Scientist: The target is a bacterial 4Fe-4S ferredoxin-type domain-containing protein, possibly just one domain: MNLKPNLMASYRLNLNQQANGDYEVHKDDCDYYPSQNYDYLGLFSSCTPAVDEAKRKHPYKKINGCVHCSKPCHTT

The starting design is an 80-residue minibinder: NNLLDYIDRDEIRRMLENMEDFEEYSVKEIAELYYKHLVEMMKWEGISFDDSEESKKKTLKEIMKIVEEVMKELIAEKNQ

How does it sit?

Colleague: Structures and outcomes alike are computed, not measured, with each effect judged from a predicted interface. The binder mainly uses helix 2. Its K36 and E40 form salt bridges with target D28 and R12, its H37, M41 and W44 gather around target Y40, and its L33 rests against target M8.

Scientist: Sort the first round's binder swaps, D21→I, Y25→G and E40→T together: stronger, weaker or unchanged?

Colleague: Predicted to be far weaker. Loop residue D21 has no steady contact, but Y25 leans on target K4, and E40 bonds to target R12 and Y33. The variant has no reliable pose, and the blame cannot be divided.

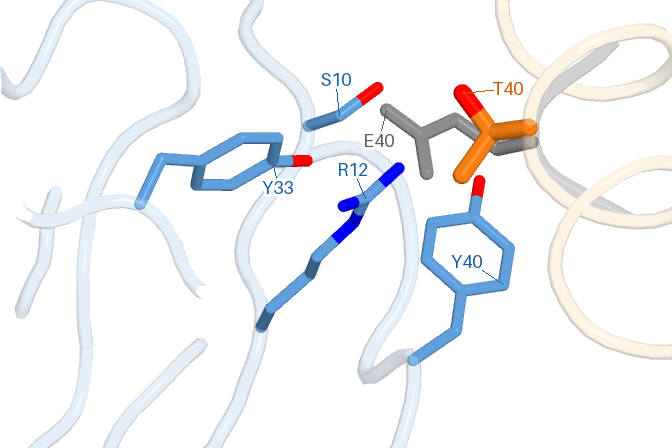
E40→T overlaid on the earlier pose, old side chain gray, new orange, and target S10, R12, Y33 and Y40 blue. Dashes in these pictures mark polar contacts in a single prediction; the text follows the consensus of the predictions, so the two can differ.

Scientist: Is E40→Y alone affinity-enhancing or affinity-reducing?

Colleague: Expected to be strongly reducing, with no convincing placement. Tyrosine is bulky and neutral, so it probably cannot replace glutamate's pairing with target R12.

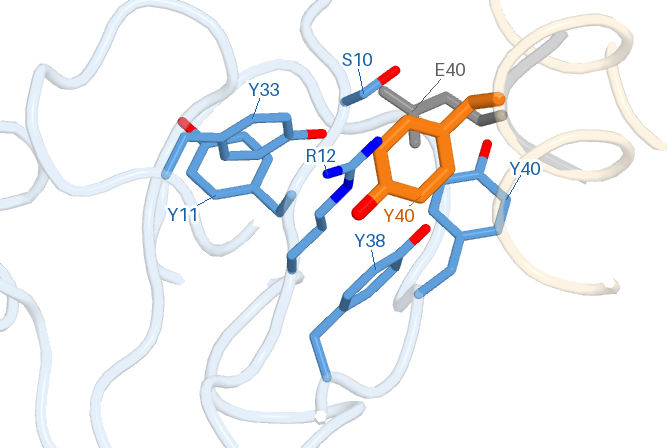
E40→Y overlaid on the earlier pose, near target S10, R12, Y33 and Y40.

Scientist: Does K36→M reduce affinity?

Colleague: Yes, predicted affinity drops sharply, and the pose becomes uncertain. Methionine is long like lysine but uncharged, which suggests the salt bridge to target D28 matters.

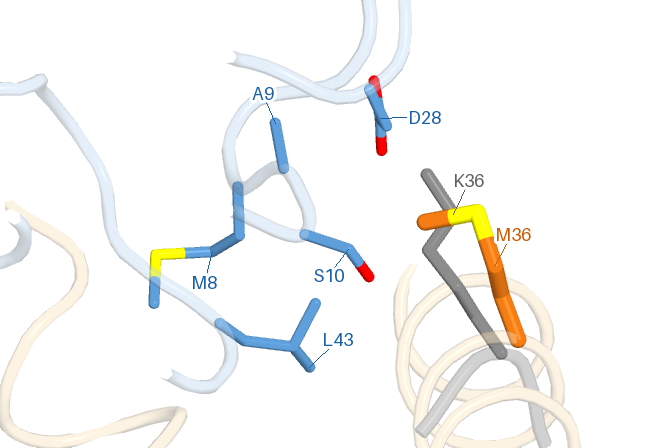
K36→M with target M8, S10, D28 and L43.

Scientist: Would it bind better or worse after H37→N?

Colleague: Worse, by prediction. Histidine hydrogen-bonds to target Y40 and lies against target Y40 and L43. The smaller asparagine may fill that space poorly, though there is no dependable pose to check.

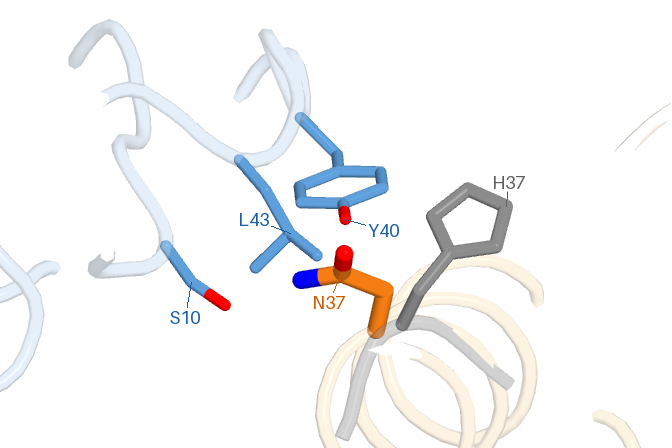
H37→N overlaid on the earlier pose, with target S10, Y40 and L43.

Scientist: Does a variant with D21→Y, E24→D and L33→Y hold on more tightly?

Colleague: Seemingly not; its modelled grip loosens. Binder Y21 finds no steady partner, loop residue D24 gains a backbone hydrogen bond to target K4, and binder Y33 stays against target M8 while bonding to the backbone of target L7. These added bonds don't explain the decline.

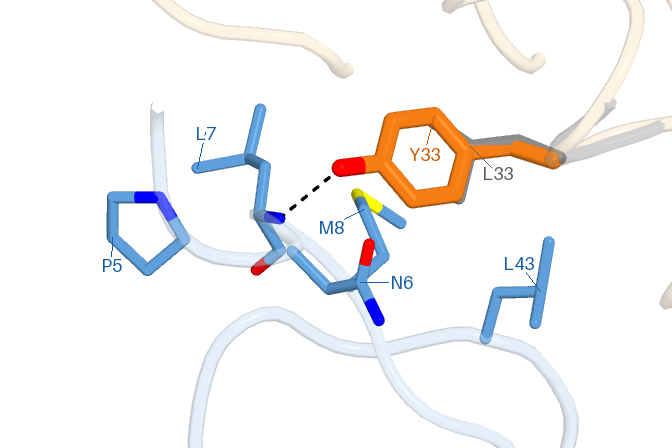
L33→Y with target P5, N6, L7, M8 and L43.

Scientist: With M15→V, L33→K and E40→L, does it keep, gain or lose binding?

Colleague: It is predicted to lose binding, with no settled pose. M15, in helix 1, only grazes target L43. Placing a charge beside the greasy target M8, or removing the one facing target R12, seems likelier to hurt.

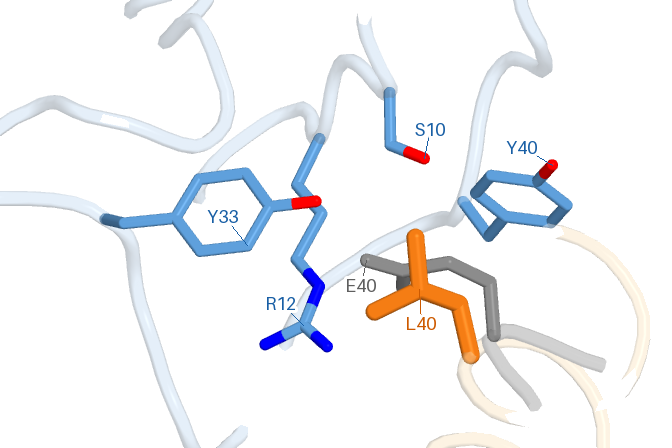
E40→L overlaid on the earlier pose, with target S10, R12, Y33 and Y40.

Scientist: Which bin for I30→L: stronger, weaker or unchanged?

Colleague: Stronger, as computed, so this becomes the template, the design that further swaps build on. Neither side chain steadily touches the target. Elsewhere, binder M15 settles against target L43, and binder Y25 bonds to the backbone of target P5. Perhaps this helix 2 swap adjusts the binder's own packing.

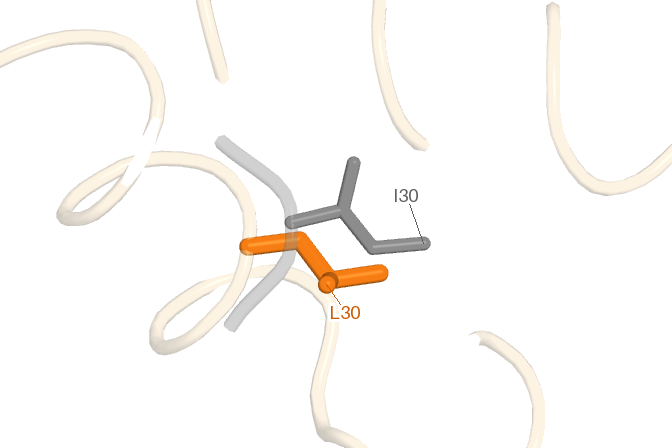
I30→L, with no target residue near enough to draw.

Scientist: Are D21→N, H37→N and E40→M together enhancing or reducing?

Colleague: Expected to reduce affinity greatly. In the template, D21 touches target P5, while H37 and E40 both engage target Y40. Losing those two helix residues plausibly does the damage, but the variant cannot be placed confidently.

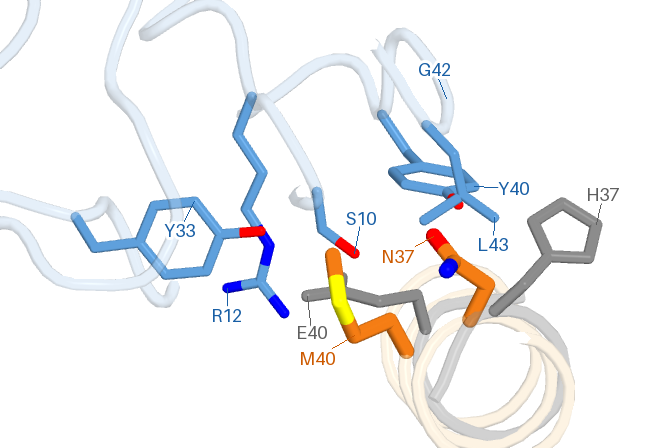
E40→M and H37→N overlaid on the earlier pose, near target R12, Y33, Y40 and L43.

Scientist: Does E40→L by itself reduce affinity?

Colleague: Yes, computed affinity falls steeply. The binder adopts a different pose, where the leucine has no steady contact. A hydrocarbon side chain can supply neither the salt bridge to target R12 nor the hydrogen bond to target Y33.

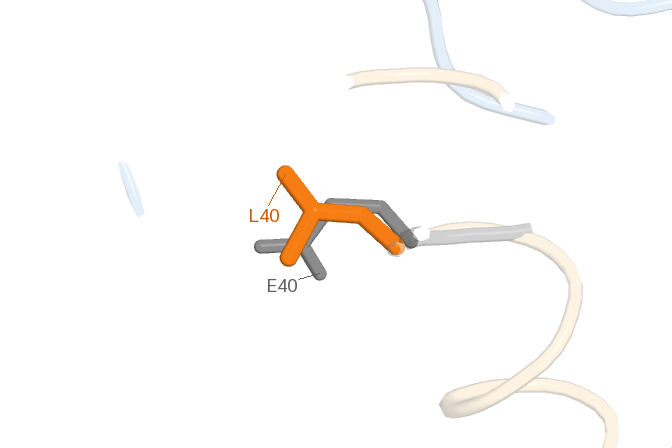
E40→L with the old binder overlaid on the new pose, and no target residue near enough to draw.

Scientist: Better or worse after D21→N, W44→G and E45→L?

Colleague: Better binding is predicted, and all three enter the template. Binder N21 still touches target P5, and position 45, in helix 2, has no steady contact either way. Glycine gives up tryptophan's hydrogen bonds to target Y38 and its packing along target Y38, D39 and Y40. The contacts don't account for the gain.

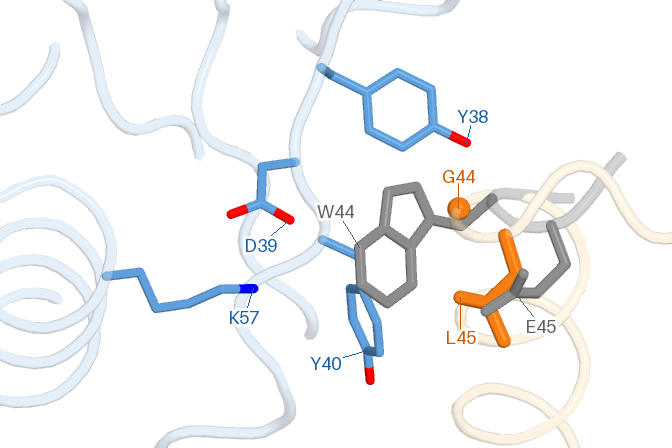
W44→G and E45→L with target Y38, D39, Y40 and K57.

Scientist: Do E24→S, E40→R and K43→E tighten its hold?

Colleague: Seemingly not; the predicted grip loosens greatly, leaving no trustworthy pose. Binder E24 only brushes target P5. The other swaps reverse two helix 2 charges near target R12, and arginine at binder position 40 probably repels it.

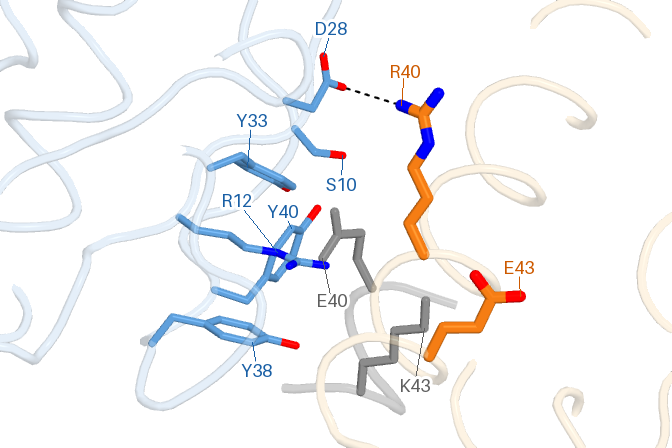
E40→R and K43→E near target R12, D28, Y33 and Y40.

Scientist: Should D8→N, K43→E and G44→W keep, gain or lose binding?

Colleague: They are expected to gain binding, and the template takes all three. Binder E43 forms a salt bridge with target R12, where lysine puts two positive charges together. W44 recovers its bonds to target Y38 and its packing, while loop position 8 has no steady contact. Both interface changes look helpful, but neither is isolated.

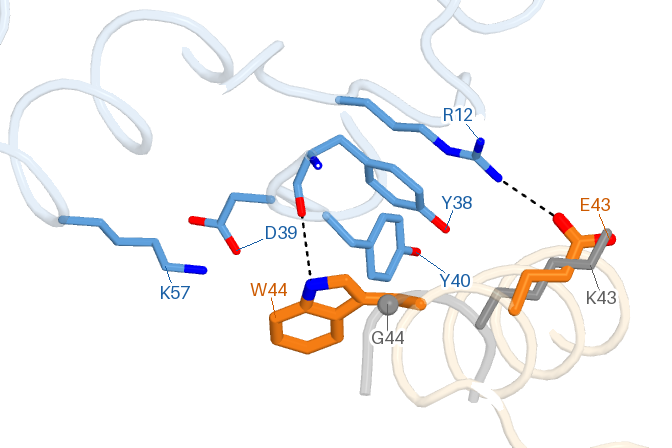
G44→W and K43→E near target R12, Y38, D39 and Y40.

Scientist: Sort K28→Y, E40→Q and W44→G: stronger, weaker or unchanged?

Colleague: Far weaker in the prediction. Binder position 28, in helix 2, stays out of steady contact. Q40 hydrogen-bonds to target S10, R12 and Y33 but lacks the salt bridge, and G44 only skims target Y38 and Y40. Either loss could contribute.

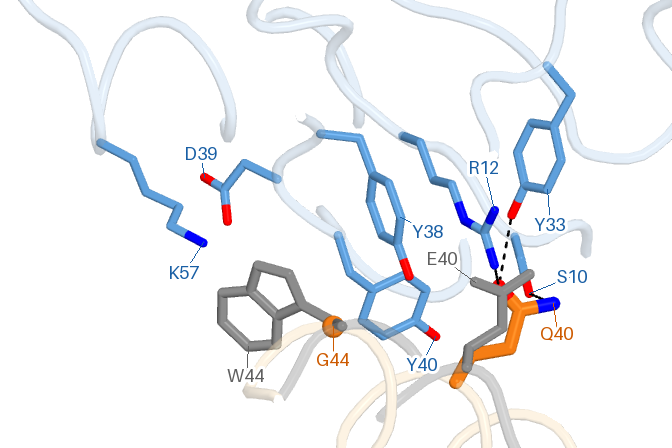
E40→Q and W44→G near target S10, R12, Y33, Y38 and Y40.

Scientist: Is E40→Q alone enhancing or reducing?

Colleague: Expected to be strongly reducing. Glutamine has nearly glutamate's shape and still hydrogen-bonds to target R12 and Y33. The salt bridge disappears, as does binder Y25's bond to target P5. So close a substitute suggests that the negative charge itself matters.

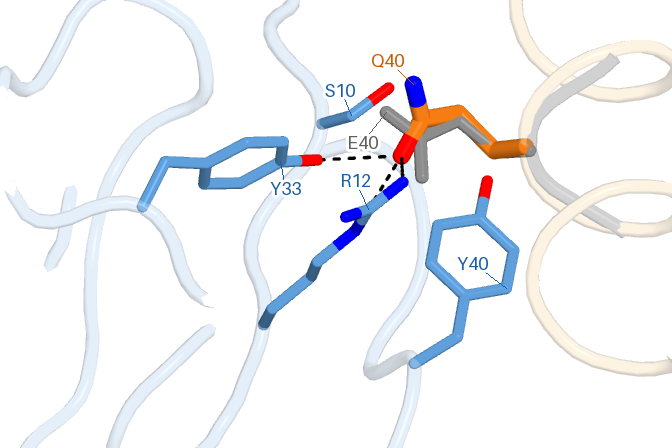
E40→Q with target S10, R12, Y33 and Y40.

Scientist: Do M19→V, E24→I and L33→R reduce affinity?

Colleague: Yes, modelled affinity decreases greatly. In the binder's loop, V19 still meets target M8, and I24 remains peripheral. R33 trades leucine's packing against target M8 and L43 for contact with target L7 and a bond to target M8's backbone. Binder M15 gains contact with target M8, but W44 loses a bond to target Y38. A charge may suit this greasy patch poorly.

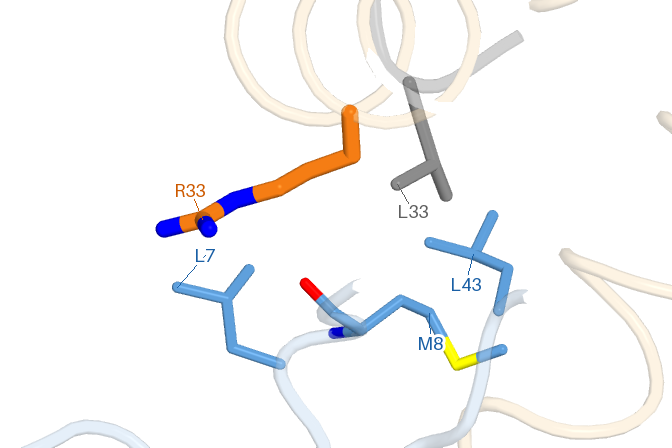
L33→R with target L7, M8 and L43.

Scientist: Would the design bind better or worse after K36→S, E40→S and M41→Y?

Colleague: Much worse, as modelled. Binder Y41 lies against target Y40, as methionine does, but the short serines lose the salt bridges to target D28 and R12. That is the likely cost, given the single swaps at those positions.

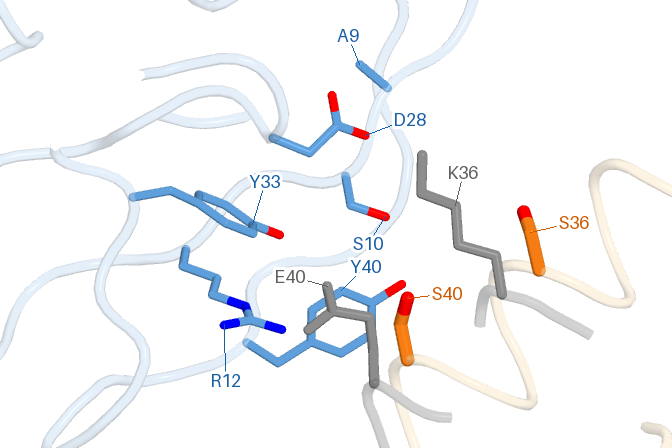
E40→S and K36→S near target R12, D28, Y33 and Y40.

Scientist: Does it hold more tightly with M19→Y, E24→A and E40→N?

Colleague: Seemingly not; the computed grip is far looser. Binder Y19 bonds to the target backbone at N6, L7 and M8, A24 gains a backbone bond to target K4, and N40 bonds to target S10, R12 and Y33. These apparently cannot offset losing E40's salt bridge and one bond from W44 to target Y38.

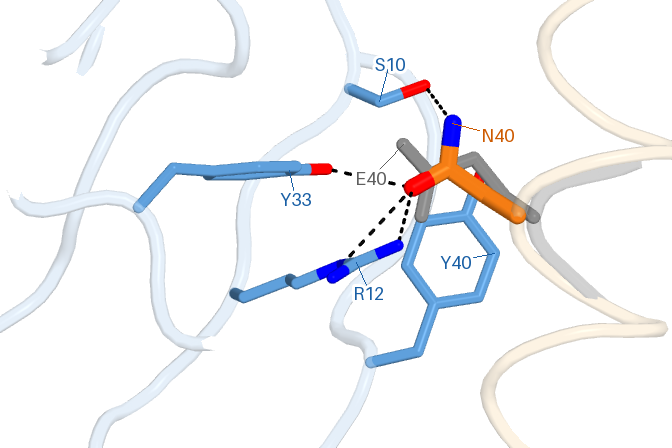
E40→N with target S10, R12, Y33 and Y40.

Scientist: Does E43→D keep, gain or lose binding?

Colleague: It is expected to keep it, and the template retains E43. The shorter aspartate scarcely reaches target R12, so this second salt bridge seems dispensable. Avoiding a positive charge here may matter more.

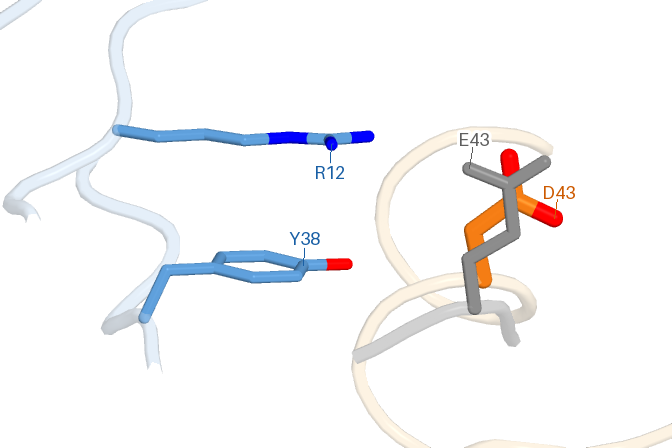
E43→D with target R12 and Y38.

Scientist: Which bin for R14→E, S26→T and W44→G: stronger, weaker or unchanged?

Colleague: Predicted to be weaker. Binder positions 14, in helix 1, and 26, in a loop, have no steady contacts before or after. Glycine loses tryptophan's bonds and packing around target Y38. That may contribute, but the same swap appears in an earlier improvement, so its effect may depend on the accompanying changes.

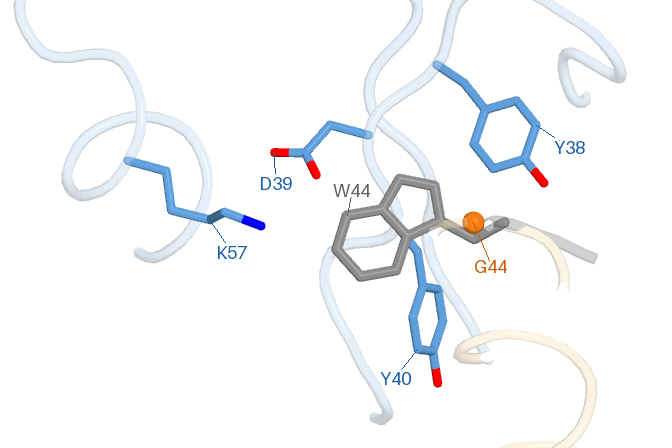
W44→G with target Y38, D39, Y40 and K57.

Scientist: Which design ranks best overall?

Colleague: The template from round twelve, carrying D8→N, D21→N, I30→L, K43→E and E45→L. It has a confidently modelled interface and far better predicted binding than the start: NNLLDYINRDEIRRMLENMENFEEYSVKELAELYYKHLVEMMEWLGISFDDSEESKKKTLKEIMKIVEEVMKELIAEKNQ

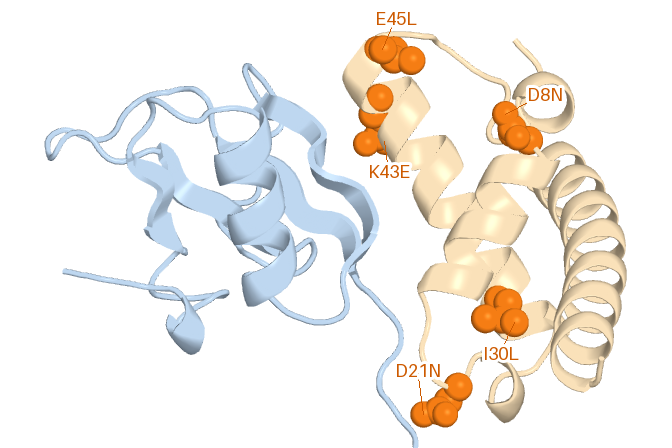
The final complex, target pale blue and binder pale orange, with side chains that differ from the start as orange spheres.

Scientist: What does this target want from a binder?

Colleague: The predictions favor a helix presenting two charges: glutamate at binder position 40 for target R12 and Y33, and lysine at 36 for target D28. Every variant replacing either fares worse, even when hydrogen bonds remain.

Around them, they favor histidine at binder position 37 against target Y40 and L43. On the less direct evidence of combined swaps, they also favor leucine at 33 for target M8 and L43, and an acidic residue at 43. Tryptophan at 44 makes broad contact around target Y38, though one improved design lacks it. Leucine at 30 helps without steady target contact.

They argue against neutralizing binder positions 36 or 40, putting a positive charge at 33 or 40, and counting on extra loop hydrogen bonds to make up for a lost central salt bridge.